# Nanobody design against a bacterial DUF1638 domain-containing protein

Target sequence: MLRLKVIACDVLRREISYLSSRSPCYVDTTFLPQGLHENPDKLRAFLAEEIEKANGSFPYQLFEKKISYDYIILAYGLCDNSIVGLKSLNIPLAVPKAHDCITMILGSKERYTELFNEYPGTFWYSRGWIERSLQPGKERYEITYKSYVDKYGDDNAEYLMEMEQGWFKSYNRAFFINWECLGNSDFYRSFTKESADYLKWNFSEEQGSPSLLEKMLKGEFNESEVLIVPPGKAIAPSFDTEIIRQE

Starting nanobody, numbered sequentially rather than by an antibody scheme: DVQLVESGGGLVNPGGSLRLSCAASGRISRRNITGWFRQAPGKEREFVVAINWLGNTADAVSLEGRFTISRDNAKNTVYLQINSLRPEDTAVYYCASLEVSEGIPSPDDVPEFYWGQGTLVTVSS

All structures and binding changes here are computational predictions, not experimental observations.

## The CDR3 loop

Round 1 changes binder Ser106, which only grazes target Leu134, to Arg. In silico, this substitution should raise affinity, and it enters the working design. The arginine forms a salt bridge with target Glu139 and hydrogen bonds to the backbone of Glu131 and Ser133, while its main chain pairs with that of Arg132. Its reach and charge probably anchor the loop.

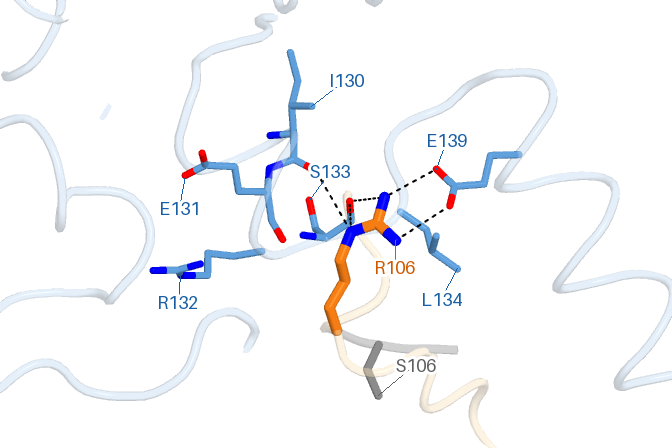
Ser106 (gray) to Arg (orange), with target residues Ile130 through Leu134 and Glu139 in blue. In every panel, a dashed line is a polar contact in that particular model; the description keeps to bonds found in a majority of the models.

Round 2 tries Gly103 to Arg, Arg106 to Thr and Pro111 to Arg. Gly103 bonds through its backbone to target Gln34, Arg106 holds the contacts just described, and Pro111 skims target Tyr148. With these in place, predicted engagement is worse than for the working design. Arg103 reaches target Phe123, Trp129 and Gln135, but Thr106 has no lasting contact, a loss that may outweigh the gain.

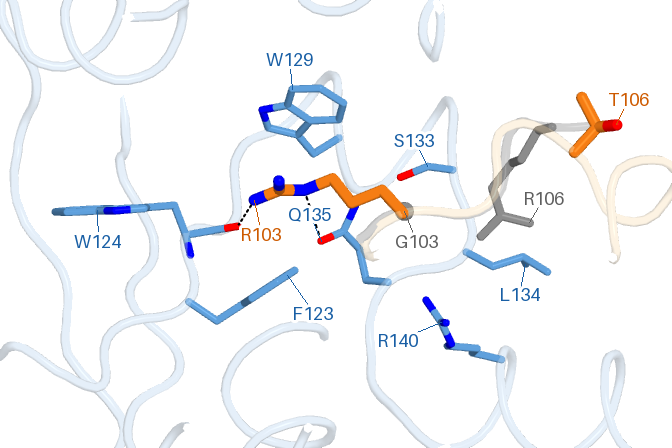
Gly103 to Arg and Arg106 to Thr, near target Phe123, Trp129 and Gln135.

Round 3 changes Glu102 to Leu, Ile104 to Leu and Glu112 to Asp. On the target, the originals touch Phe123 and Arg140, Leu134 and Arg140, and Lys151, respectively. Judged against the working design, the variant's modelled hold is looser. Those contacts survive, but binder Phe47, Ala60 and Arg106 lose others, leaving no clear culprit.

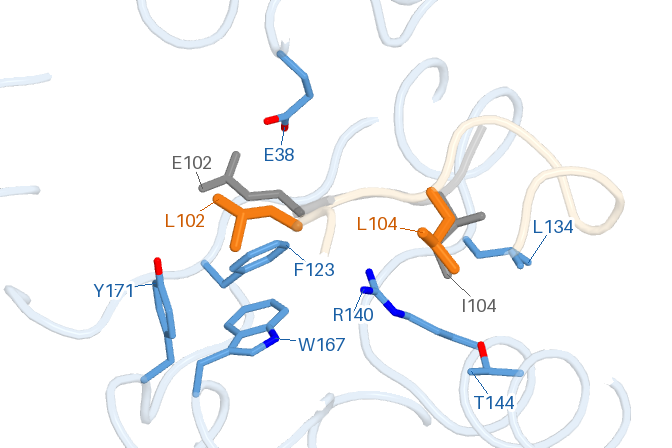
Glu102 to Leu and Ile104 to Leu, near target Phe123, Leu134 and Arg140.

## CDR2 and the helix around target Met163

Round 4 combines Asn56 to Tyr, Ala58 to Val and Leu98 to Arg. Asn56 brushes target Met163, Ala58 rests on it, and Leu98 lies against target Tyr148. The change is predicted to help binding, and all three substitutions carry forward.

Tyr56 covers target Met163 and Gly166 and hydrogen bonds to Lys169, while Val58 adds target Glu162. Arg98 hydrogen bonds to target Tyr148 and forms a salt bridge with Glu164. Fuller coverage of the helix may explain the gain, though no single substitution can be credited.

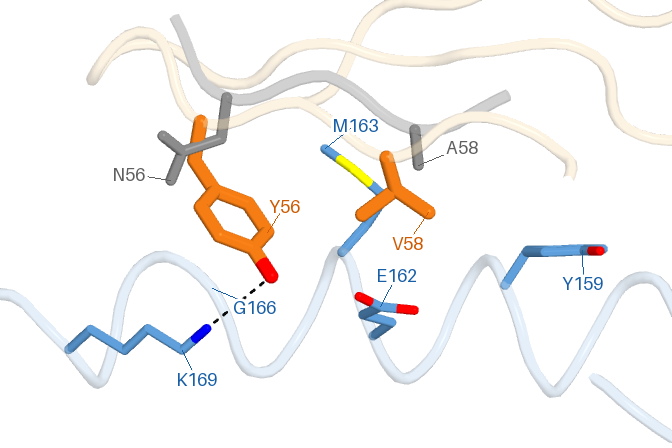
Asn56 to Tyr and Ala58 to Val, along target Glu162, Met163, Gly166 and Lys169.

Round 5 tries Arg27 to Gln, Tyr56 to Arg and Asp108 to Ile. Arg27, in CDR1, pairs with target Asp41, Tyr56 lies on the helix, and Asp108 has no stable partner. In silico, the set should lower affinity. Ile108 meets target Leu134 and Ile143, but the Asp41 salt bridge disappears and Arg56 puts like charge beside target Lys169. Both charge effects plausibly contribute.

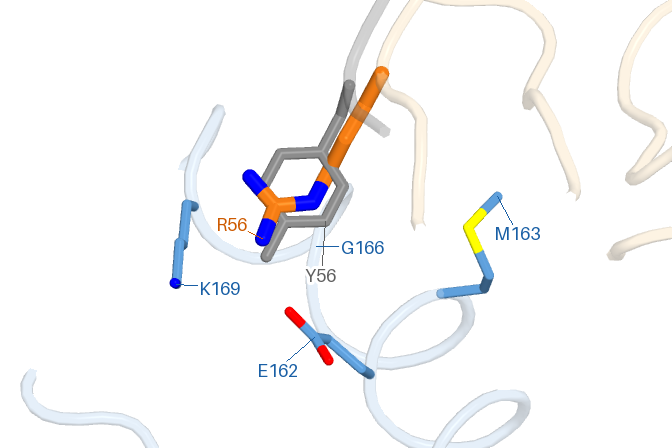
Tyr56 to Arg, beside target Gly166 and Lys169.

## CDR2 and the CDR3 contact with target Gln34

Round 6 changes Ile51, scarcely touching target Met163, to Val, and Pro105, resting on target Gln34, to Ser. With both in place, the target is expected to be engaged worse than by the working design. Ser105 hydrogen bonds to Gln34, but binder Arg106 loses contacts with target Glu131 and Arg132. Proline's rigidity may help position its neighbor.

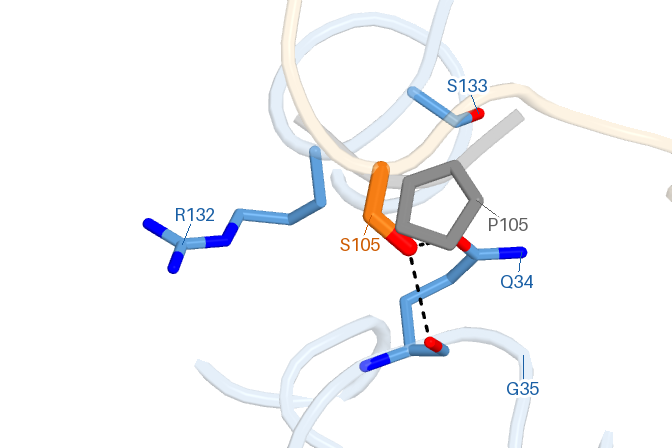
Pro105 to Ser, near target Gln34 and Arg132.

Round 7 pairs Ala50 to Val with Pro105 to Thr, at contacts with target Met163 and Gln34 respectively. Against the working design, the computed hold is far looser. Both contacts persist, yet binder Leu54 and Glu102 leave target Trp167, and Tyr56 loses its bond to target Lys169. Extra bulk at 50 or a more flexible CDR3 could be responsible.

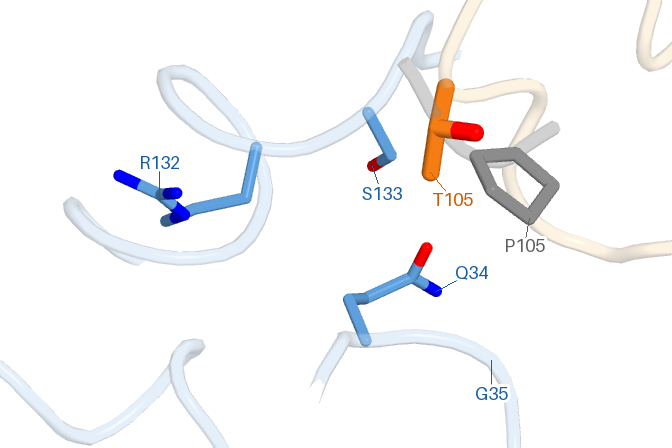
Pro105 to Thr, near target Gln34, Gly35 and Ser133.

## CDR3 around target Phe123 and Arg140

Round 8 tests Glu102 to Leu alone. The glutamate lies against target Phe123 and Trp167, hydrogen bonds to Tyr171, and reaches Arg140 through its backbone. The change is predicted to be neutral for binding and is not kept. Leucine preserves everything but the Tyr171 bond, suggesting that this bond adds little.

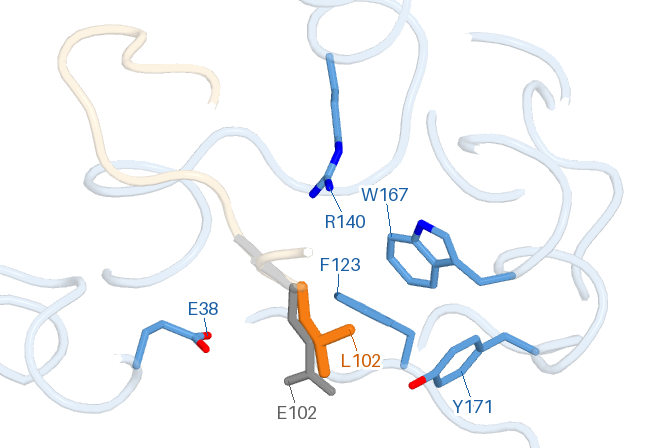
Glu102 to Leu, among target Phe123, Trp167 and Tyr171.

Round 9 makes Asp59 to Phe, Glu102 to Trp and Ile104 to Ser. Asp59 grazes target Tyr159, Glu102 sits as before, and Ile104 nestles against target Leu134 and Arg140. In silico, these should lower affinity. Phe59 remains peripheral and Trp102 meets target Phe123 and Trp129. Ser104 gives up both its packing and a backbone bond to Leu134, a likely part of the cost.

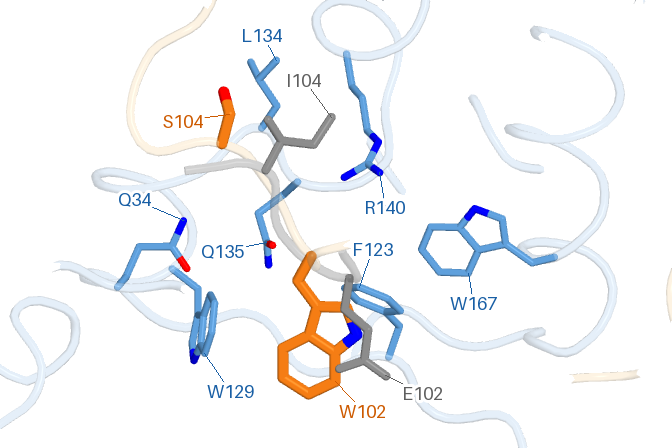
Glu102 to Trp and Ile104 to Ser, near target Phe123, Trp129 and Leu134.

Round 10 tries Asn52 to Glu, Arg98 to Pro and Ser101 to Gln. Asn52 skims the target's Met163 helix, Arg98 bonds to target Tyr148 and Glu164, and Ser101's backbone bonds to target Arg140. With these in place, modelled engagement is far worse than for the working design. The nanobody shifts its pose: Pro98 lies against target Met163 and Glu164, while binder Phe47, Leu54 and Tyr56 lose helix contacts. Proline may distort the base of CDR3, though its effect is not isolated.

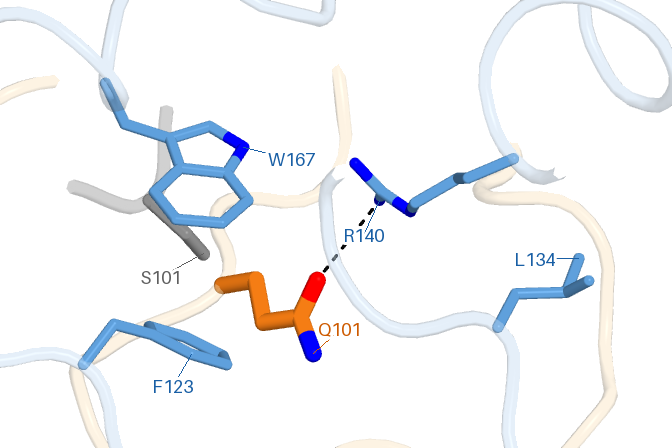
Ser101 to Gln near target Arg140, with the old binder superimposed on the new pose.

## CDR3 along target Trp129 to Gln135

Round 11 changes Gly103, whose backbone bonds to target Gln34, to Ser, and Pro107, which lacks a consistent partner, to Glu. Judged against the working design, the predicted hold is firmer, and both are kept. Ser103 retains the backbone bond, touches target Trp129 and hydrogen bonds to Gln135. Glu107 forms a salt bridge with target Arg132. Either addition, or both, could account for the gain.

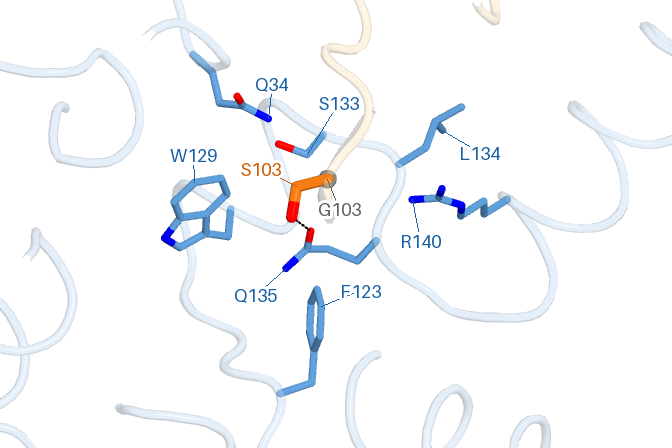
Gly103 to Ser, among target Gln34, Trp129 and Gln135.

Round 12 changes Arg106 to Gly. The arginine now bonds to the target backbone from Ile130 to Ser133, as well as to Glu139. The change is computed to hurt binding. Glycine merely brushes target Leu134, and binder Ser103 loses its bond to Gln135, supporting the idea that Arg106 anchors the loop.

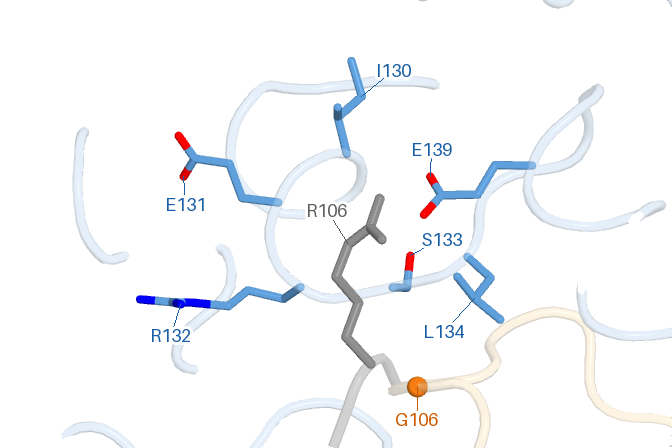
Arg106 to Gly, beside target Ile130 through Leu134 and Glu139.

Round 13 changes Ile104, seated against target Leu134 and Arg140, to Pro. In silico, this should not appreciably alter affinity, and Ile104 stays. Proline keeps the packing and the backbone bond to Leu134. Because proline has no amide hydrogen, that bond presumably uses its carbonyl.

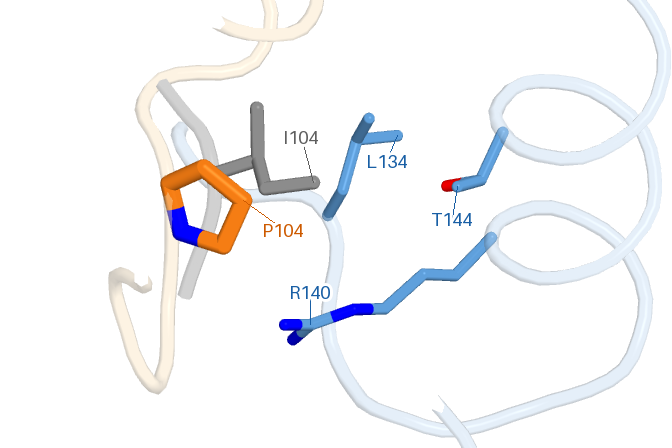
Ile104 to Pro, beside target Leu134, Arg140 and Thr144.

## The aromatic patch around target Trp167

Round 14 repeats Glu102 to Leu in the updated design, where the glutamate touches target Phe123, Trp167 and Tyr171. With leucine in place, predicted engagement is about as good as for the working design, which stays unchanged. Again only contact with Tyr171 goes, so the carboxylate appears dispensable.

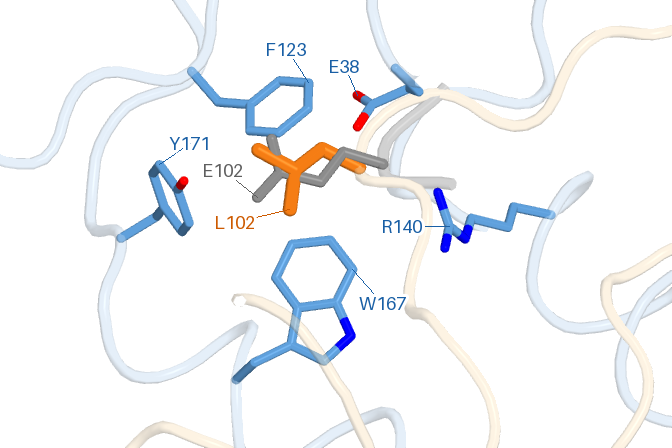
Glu102 to Leu, with target Phe123, Arg140, Trp167 and Tyr171.

Round 15 combines Arg98 to Glu, Ser101 to Glu and Glu102 to Tyr. The old side chains meet target Tyr148 and Glu164, Glu38, and the aromatic patch, respectively. The variant's modelled hold is neither clearly firmer nor looser than the working design's, and it is not adopted.

Tyr102 rests on target Phe123 and Trp167, Glu101 drops the Glu38 bond, and Glu98 still bonds to Tyr148 despite the like charge of Glu164. The salt bridge from position 98 thus seems inessential, although the contacts do not explain why reversing the charge is tolerated.

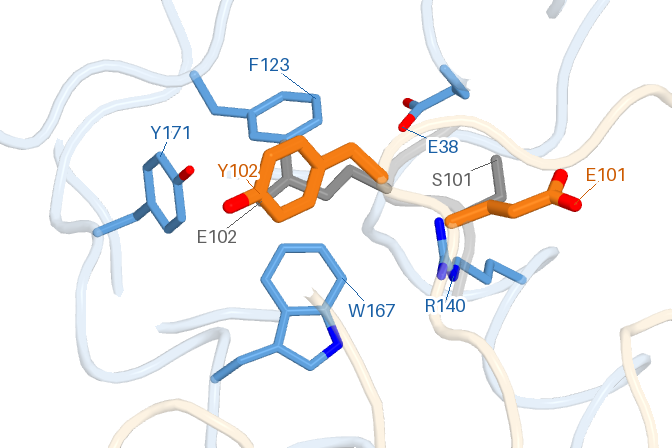
Glu102 to Tyr and Ser101 to Glu, near target Glu38, Phe123 and Trp167.

Round 16 changes Leu54, lying on target Trp167, to Arg, and Ser103, touching target Gln34, Trp129 and Gln135, to Thr. The pair is expected to hurt binding. Arg54 leaves Trp167, while Thr103 presses against target Trp129 and Ser133 without the serine's hydrogen bonds. Lost hydrophobic contact and crowding by the added methyl are both plausible causes.

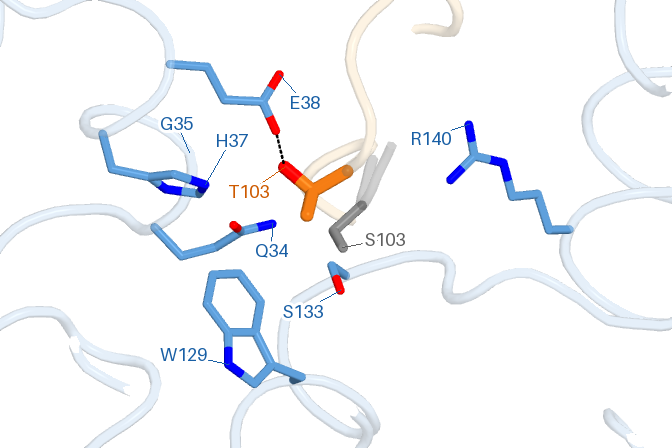
Ser103 to Thr, near target Gln34, Trp129 and Ser133.

## CDR1 and CDR2

Round 17 tries Arg27 to Asn, Tyr56 to His and Val58 to Ala. On the target, the originals contact Asp41, Gly166, and both Glu162 and Met163, respectively. In silico, the set should sharply lower affinity. Asn27 loses the salt bridge, His56 only skims the helix, and Ala58 keeps just Met163. These losses probably add up.

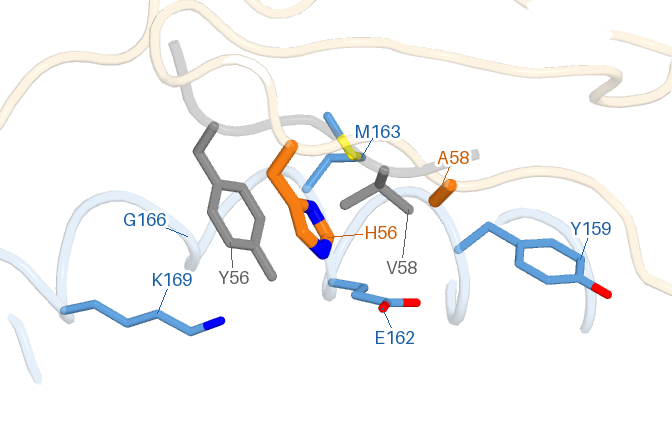
Tyr56 to His and Val58 to Ala, along target Glu162, Met163 and Gly166.

## The whole interface

The best design comes from round 11 and is predicted to bind far better than the start, with a confidently modelled interface. It carries Asn56 to Tyr, Ala58 to Val, Leu98 to Arg, Gly103 to Ser, Ser106 to Arg and Pro107 to Glu.

Final sequence: DVQLVESGGGLVNPGGSLRLSCAASGRISRRNITGWFRQAPGKEREFVVAINWLGYTVDAVSLEGRFTISRDNAKNTVYLQINSLRPEDTAVYYCASREVSESIPREDDVPEFYWGQGTLVTVSS

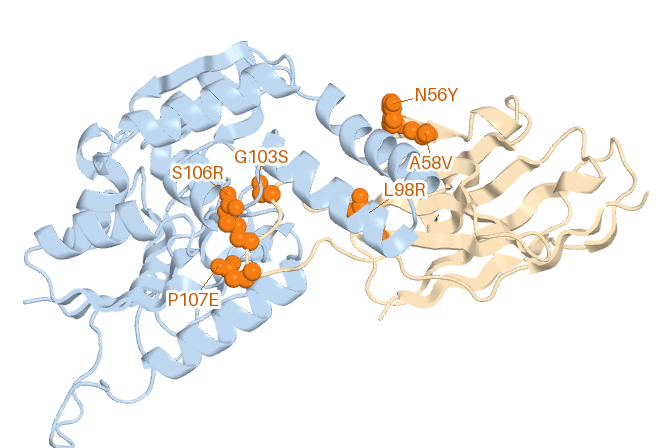
The final complex, with the target pale blue, the binder pale orange and side chains that differ from the start as orange spheres.

The predictions most clearly favor arginine at binder position 106, reaching target Glu139 and the nearby backbone. Evidence from combined substitutions also favors a small polar Ser103, a rigid Pro105, an acidic Glu107 facing target Arg132 and a basic Arg27 facing target Asp41. Along the target helix bearing Met163 and Trp167, the favored binder residues are a small Ala50, hydrophobic Leu54 and Val58, and aromatic Tyr56. Framework Phe37 and Phe47 also meet this helix but remain untested.

There is more freedom at binder position 102, where Glu, Leu or Tyr can lie on the aromatic patch, and at 104, which accepts Ile or Pro. Position 98 can bond to target Tyr148 with either charge. The predictions disfavor shortening Arg106 and, less certainly, replacing Pro105, putting proline at 98 or serine at 104, enlarging Ser103, or placing arginine at 54 or 56.